# Mutating a minibinder against a Streptomyces NUDIX hydrolase

The target is a NUDIX hydrolase from Streptomyces sp. NA04227.

Target sequence: MPHAALGVGIIVTDEDGRILLGRHRSGVHELPGGKVENESVAAAVVRELAEETGLLAVPEDVEILAMLLDGVGGVTRVTMAARVHHHTGRPFAAEPHLVAHWSWHSPDSLPDPLFVPSGQVLTTWRPDLPIDHPPAYVYPLAHTVTA

Starting minibinder sequence: MRLRLADDLDETERELAEAIFARIRRFAKEEGIEIIGPYIYHSRHPGDPDRTAAFLRIRVDRDDASSRRILSRIFLKVLDEMVAEGPLVPIEDD

The predicted pose of the binder on its target:
Amino acid sequence: MPHAALGVGIIVTDEDGRILLGRHRSGVHELPGGKVENESVAAAVVRELAEETGLLAVPEDVEILAMLLDGVGGVTRVTMAARVHHHTGRPFAAEPHLVAHWSWHSPDSLPDPLFVPSGQVLTTWRPDLPIDHPPAYVYPLAHTVTA
Amino acid sequence: MRLRLADDLDETERELAEAIFARIRRFAKEEGIEIIGPYIYHSRHPGDPDRTAAFLRIRVDRDDASSRRILSRIFLKVLDEMVAEGPLVPIEDD
């Protein structure tokens, strides 16, 4: 059985439907998120959101939309696409050595470049978002063709 | 929606996705939900061909808020089980 790391990518919106994104030190914008530690995925979402942005949520407001299988630097990773339906507080750069700035972005004017998995998580949530990422194909896993 | 067969998953991704789907089917049966089909979206980063991603998406025969909550719970149970069994490894930040 192959081993994979666990991560989360977190979609948070404001009252106007703007999407929370941070500018990573590498120069790309990304969703809040990180690694799952010794905890449930919903707890990891709440913890990562608070640690990175200061926003507060409860696990009951976490919806898992999809799983991503991702290869970053030769490491297979399972990333959960998560939506947080309610939060309190105002975002700030709680880990400025990683992400220098969190800001709300209109769906009509998303920053470029986006971290590719962040864009794919966003288009899972809203397929009509104007995000330029490689096309994805929908197919059944382990499908056996029958006559 | 159009379904397409793809054969560009590597063997590691395929084995992991199959293990995930097997658990999803089991927990879905326990919850009384019929899975219409597992779908994987596969993409490749245009500027870095060594980076790929595959989305694992599940459809069911009911599309309401209750069914979505049940699916989210199933995903969480699957991940918790795979972490406990060892295929999924939580990572400490460096």

Every structure and binding outcome described here comes from computation rather than experiment.

## Design 1: L79M

Leu79, in the binder's second helix, lay against a hydrophobic patch formed by the target's Leu6, Val41, Met67 and Met80. Replacing it with methionine was predicted to strengthen binding, and L79M became the incumbent, the design on which further mutations were made and against which they were judged.

Met79 touched the same residues, while the binder's Pro38 gained contact with target Leu141. Methionine is similarly nonpolar but unbranched and more flexible, so it may have fitted the patch more comfortably.

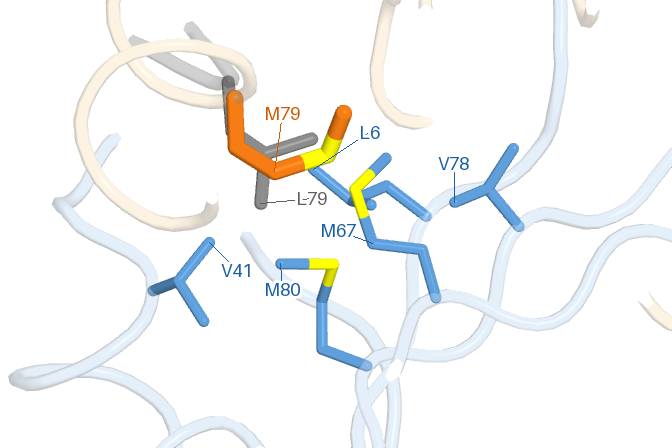
L79M beside target Leu6, Val41, Met67 and Met80, with the old side chain in gray, the new one in orange and the target's residues in blue. In every panel, a dashed line is a polar contact in that particular model; a bond that most other predictions lack is treated as absent in the text.

## Design 2: E15Q/P38V/D94L

Glu15, in the binder's first helix, rested on target Pro2. The loop residue Pro38 touched target Leu141 and made a backbone hydrogen bond with Tyr139, while the binder's terminal Asp94 had no stable partner. The triple mutant ranked lower than the incumbent and was dropped.

Gln15 stayed on Pro2, and Leu94 reached target His3, Ala4 and Ala5. However, Val38 lost the proline's contacts, the binder shifted, and its Ile40 gave up a backbone hydrogen bond with target Tyr137. Weaker pairing with that target strand may have outweighed the new packing, although the mutations were not tested separately.

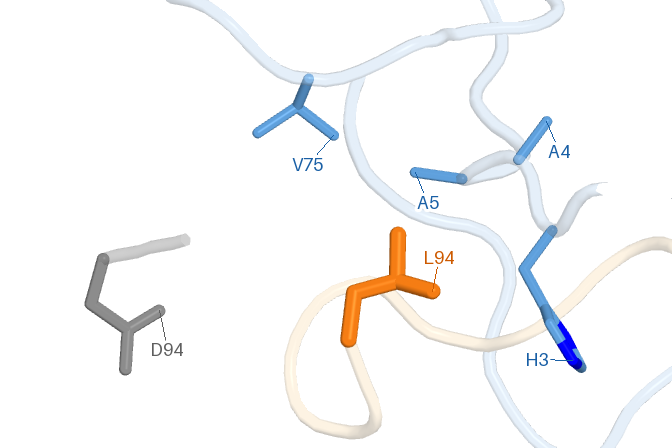
D94L near target His3, Ala4, Ala5 and Val75, with the old binder laid onto the new pose.

## Design 3: I20R/M79L

Ile20, in the binder's first helix, packed against target Met67, as did Met79 in its hydrophobic patch. This pair of mutations was computed to be strongly unfavorable and was discarded.

No reliable binding arrangement emerged. Because M79L merely restored the starting residue, I20R was the only difference from the starting design, which did have a defined interface. A long, charged arginine was probably a poor match for the nonpolar surface at Met67.

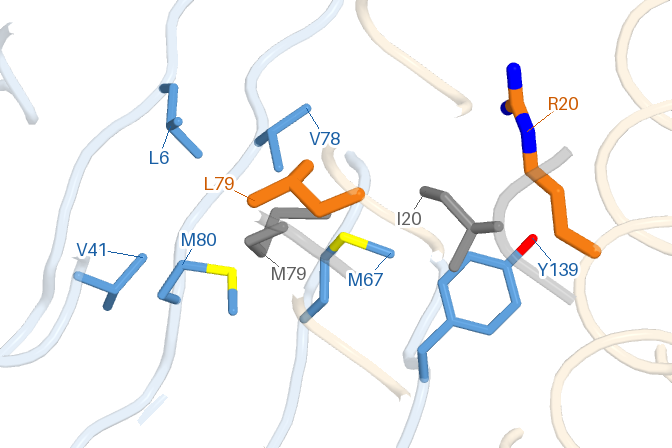
M79L and I20R with target Leu6, Val41, Met67, Val78, Met80 and Tyr139.

## Design 4: M1L/R14L/F55A

Neither the binder's terminal Met1 nor Arg14 in its first helix touched the target consistently. Phe55, on its second strand, lay against target Leu68 and Gln120. The combination was predicted to weaken binding severely, so the incumbent stood.

The binder could no longer be placed on the target with confidence. Removing the aromatic ring at position 55 is a plausible cause, since alanine cannot cover the same surface, but the other mutations could also have disturbed the binder.

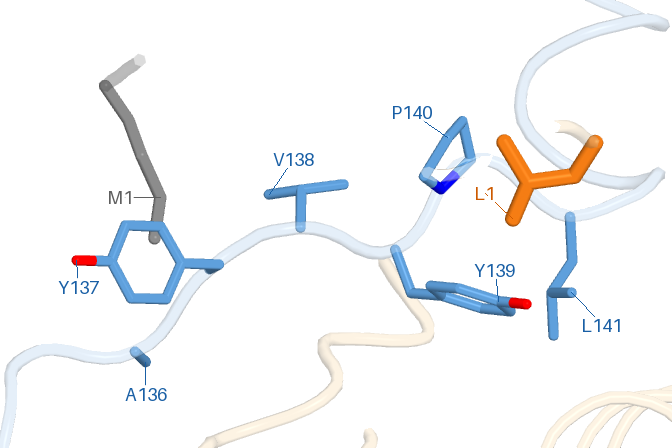
M1L near the target stretch from Ala136 to Leu141, with the variant laid onto the earlier design's pose.

## Design 5: I36L

Ile36 sat in a binder loop without any lasting target contact. Changing it to its isomer leucine was predicted to be deleterious, and the mutation was not kept.

Leu36 only grazed target Thr144. The binder moved, losing hydrogen bonds from its Glu13 to the backbone of target Gly71 and from its Ile40 to target Tyr137, along with some packing on target Pro2. Moving the side chain's branch point may have reshaped the loop leading into the binder's first strand, a reminder that residues outside the interface can still matter.

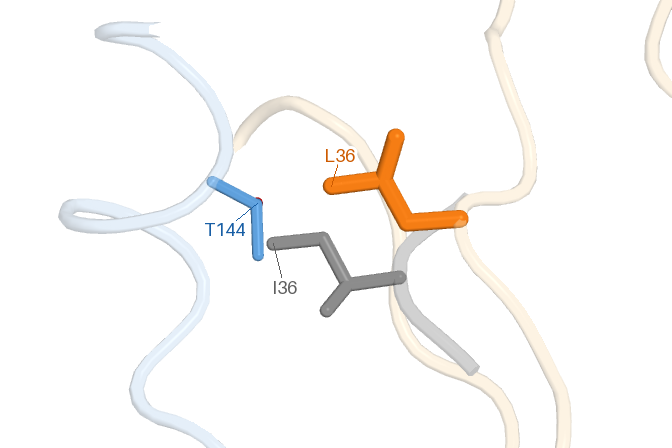
I36L beside target Thr144.

## Design 6: E18R/P38A

Glu18, in the binder's first helix, had no steady target partner, whereas Pro38 engaged target Tyr139 and Leu141. This design ranked below the incumbent and was set aside.

Arg18 found no partner either. Ala38 merely brushed Leu141 and lacked the backbone hydrogen bond with Tyr139. Both alanine and valine had now lost that bond, suggesting that proline's rigid ring helped position the loop, though each had been accompanied by other mutations.

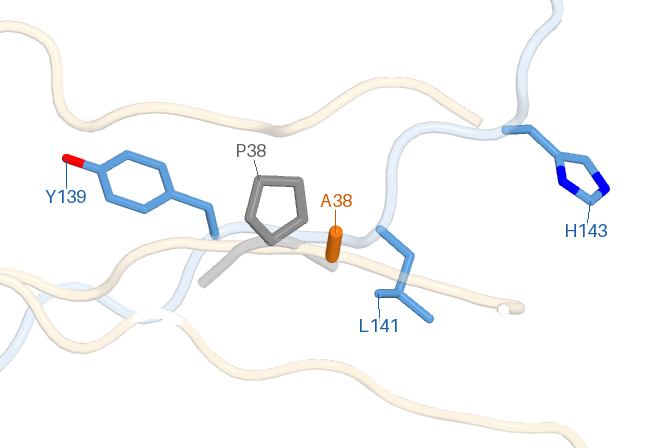
P38A with target Tyr139, Leu141 and His143.

## Design 7: E15Q/R68I

The binder's Glu15 lay on target Pro2, and Arg68, in its second helix, made marginal contact with target Glu63. Together the mutations were predicted to be highly deleterious, leaving the incumbent in place.

No dependable model of the complex resulted. Gln15 had been compatible with a bound arrangement in design 2, so suspicion falls more on R68I, which removed a positive charge near an acidic target residue. The pair could also have acted jointly.

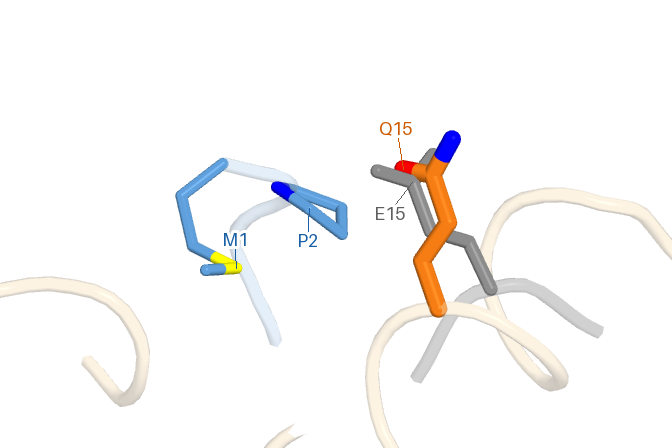
E15Q beside target Met1 and Pro2.

## Design 8: A54R/I91L

Ala54, on the binder's second strand, lightly touched target Leu69 and Asp70. Ile91, in the binder's tail, packed against target Ala5. The double mutant ranked far lower and was rejected.

Its position on the target was too uncertain to reveal new contacts. Arginine may have been too bulky for a site where alanine already lay near the target's strand, but a contribution from I91L cannot be excluded.

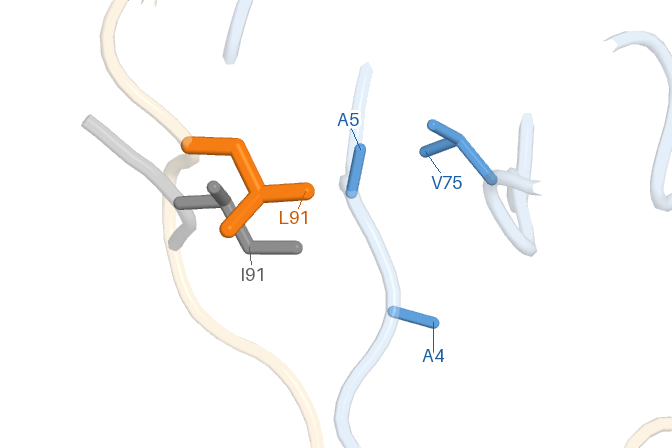
I91L near target Ala4, Ala5 and Val75.

## Design 9: F75L

Phe75, in the binder's second helix, spread across the target strand at Ile64, Leu65, Ala66 and Met67. Leucine here was predicted to weaken binding, so phenylalanine stayed.

Leu75 retained Ile64 and Met67 but no longer reached Leu65 or Ala66. Hydrophobicity alone was apparently insufficient, as the broad aromatic ring covered a surface that the smaller side chain could not.

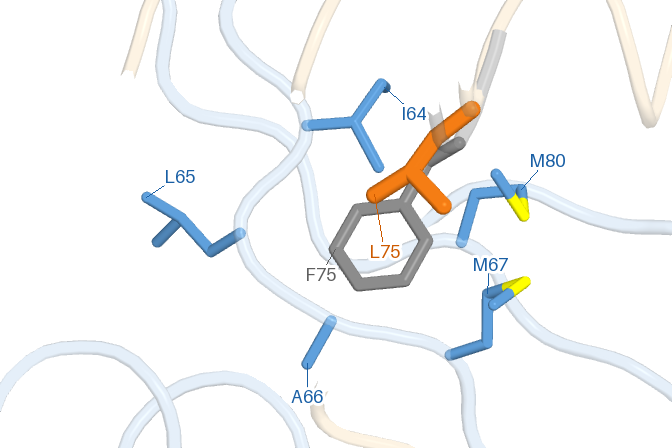
F75L against target Ile64, Leu65, Ala66, Met67 and Met80.

## Design 10: S43N/R57Q/I91E

Ser43, on the binder's first strand, hydrogen-bonded to target Gln120 and touched Pro134. Arg57, on the second strand, bonded to the backbone of target Thr123 and packed against Thr124, while Ile91 rested on target Ala5. The set was computed to be favorable, and the new incumbent carried all of it alongside L79M.

In a shifted arrangement, Gln57 hydrogen-bonded to target Gln120 and Thr123 and touched Leu68 and Thr124. Glu91 formed a salt bridge with target Lys35 and a backbone hydrogen bond with Val36, whereas Asn43 only skimmed Pro134. The binder's Phe55 also traded target Leu68 for Asp70, Val72 and Val116.

Glutamine's amide can both donate and accept hydrogen bonds, which suits the polar face of this target helix, and glutamate complements lysine. Either could have helped, but no mutation was isolated.

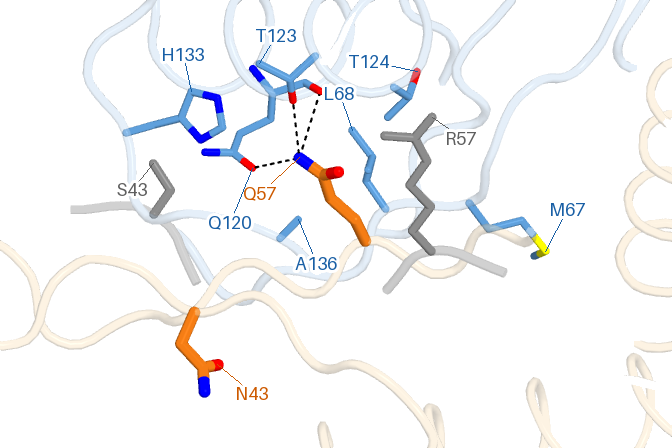
R57Q and S43N with target Leu68, Gln120, Thr123, Thr124, His133 and Ala136.

## Design 11: G37V/H42Y/L88Y

The binder's loop residue Gly37 grazed target Tyr139, His42 on its first strand touched target Pro134, and Leu88 in its tail packed against target Val78. Enlarging these side chains produced a design that ranked lower and was not carried forward.

Tyr42 gained a hydrogen bond to target His133 and packing on Ala136. But Val37 made no lasting contact, and Tyr88 left Val78, only brushing His3. As the binder shifted, its Thr12 and Glu15 lost target Pro2 and its Ile40 lost packing on Tyr139. These scattered losses probably exceeded the local gain.

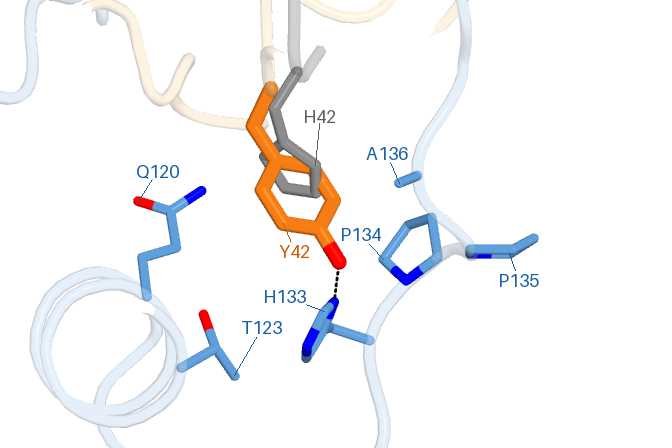
H42Y with target Gln120, Thr123 and the stretch from His133 to Ala136.

## Design 12: E15D/A19Q

Glu15 and Ala19, a turn apart in the binder's first helix, touched target Pro2 and Met1, respectively. Mutating both was computed to be unfavorable, and the incumbent was retained.

Asp15 still met Pro2, but Gln19 had no stable contact. A larger, polar residue may have suited Met1 less well than alanine did. Aspartate also favors helices less than glutamate, so either mutation could have contributed.

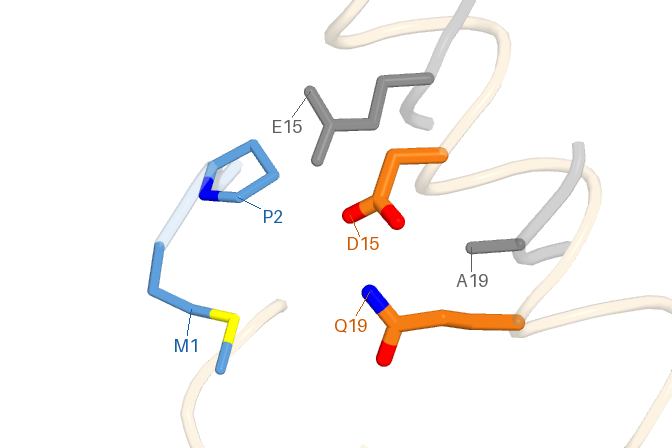
E15D and A19Q beside target Met1 and Pro2.

## Design 13: V83M

Val83, in the binder's second helix, was just within reach of target Leu6. Methionine at this position was predicted to weaken binding greatly and was not adopted.

Met83 did pack against Leu6, but the binder shifted. Its Ile40 lost packing on target Tyr139, and its Phe55 lost target Asp70 and Val72. The longer side chain may have pushed the binder out of alignment, although the contacts do not fully explain so large a drop.

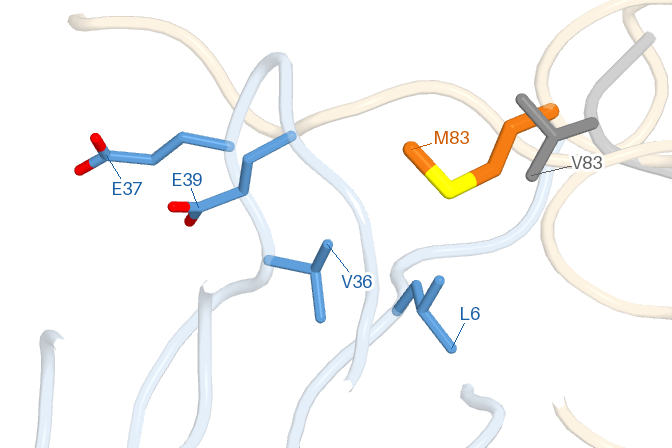
V83M near target Leu6, Val36, Glu37 and Glu39.

## Design 14: Y41K/L76Q

Tyr41, on the binder's first strand, had no consistent target contact in the incumbent. Leu76, in the second helix, packed against target Val41 and Ile64. The pair was predicted to be beneficial, and both mutations joined the incumbent.

Lys41 hydrogen-bonded to target Thr123 and lay against Ala136. Gln76 gave up Ile64 but touched target Ser40 and Val41, forming a hydrogen bond to the latter's backbone. Both side chains pair a nonpolar stem with a polar tip, which probably allowed packing and hydrogen bonding at once. Their separate contributions remained unknown.

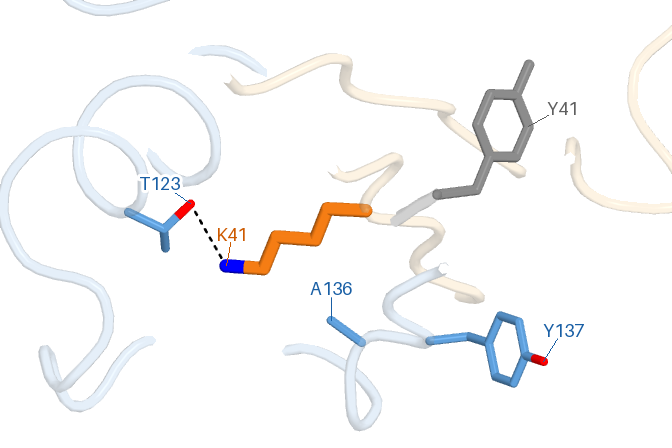
Y41K with target Thr123, Ala136 and Tyr137.

## Design 15: R2K/L5F

In the binder's opening loop, Arg2 and Leu5 made only glancing contact with target Leu141 and Tyr139, respectively. These mutations were predicted to be roughly neutral, and the incumbent was unchanged.

Lys2 had no steady partner, and Phe5 still only grazed Tyr139, although the binder's Arg4 gained packing there. Both positions seem to have been too peripheral for these substitutions to matter much.

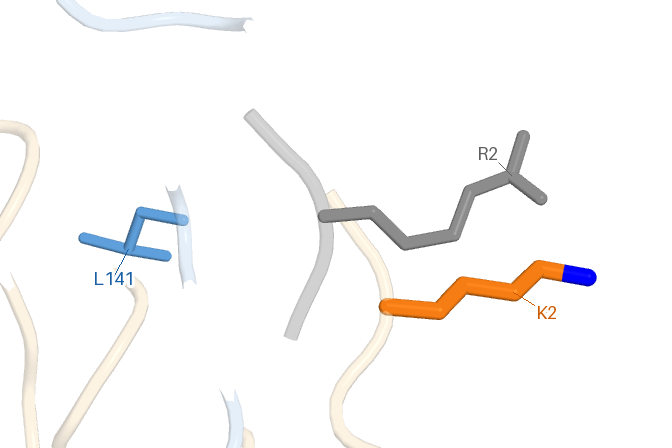
R2K near target Leu141.

## The final design

Design 14 was the best overall, carrying Y41K/S43N/R57Q/L76Q/M79-forming L79M/I91E. It ranked far higher than the starting design, and its interface was predicted with confidence.

Final sequence: MRLRLADDLDETERELAEAIFARIRRFAKEEGIEIIGPYIKHNRHPGDPDRTAAFLQIRVDRDDASSRRILSRIFQKVMDEMVAEGPLVPEEDD

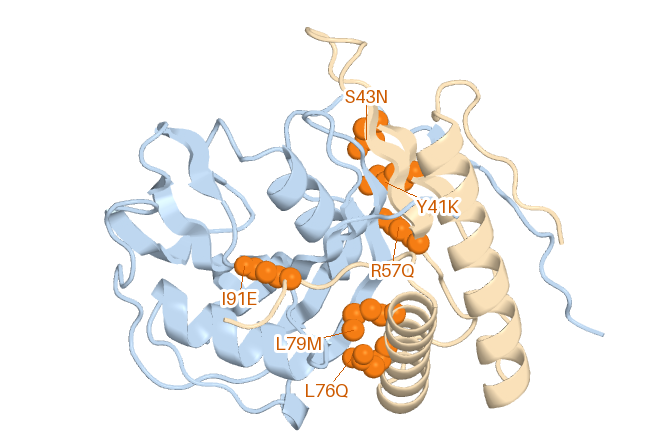
The whole final complex, with the target in pale blue, the binder in pale orange and side chains that differ from the start as orange spheres.

Some contacts differed from those in design 10. The binder's Asn43 now hydrogen-bonded to target Gln120, Gln57 kept only its packing on Thr124, and Glu91 touched Lys35 without a steady salt bridge. The binder's Arg68 formed a salt bridge with target Glu63.

## What the predictions favor against this target

The predictions favor a hydrophobic center. On the binder, that means a nonpolar residue such as Ile20 against target Met67, the aromatic Phe75 across target Ile64 to Met67, and the flexible Met79 against target Leu6, Val41 and Met80. Less directly, they support Phe55 near target Leu68 and Gln120, Leu88 near target Val78, and the small Ala19 and Ala54.

They also favor preserving backbone pairing. The binder's Ile40 and His42 paired with target Tyr139 and Tyr137, probably helped by Ile36 and Pro38 in the preceding loop, while its tail paired with target Ala4 and Val36.

Around that center, the higher-ranked designs used polar side chains: Lys41, Asn43 and Gln57 toward the target helix bearing Gln120, Thr123 and Thr124, Gln76 toward the backbone of target Val41, Arg68 opposite target Glu63, and Glu91 beside target Lys35. The new residues among these were supported only in combination.

The clearest things to avoid are arginine at binder position 20, a smaller side chain at 75, a longer one at 83 and leucine at 36. A new local contact was repeatedly not enough to improve predicted binding when established contacts were lost elsewhere.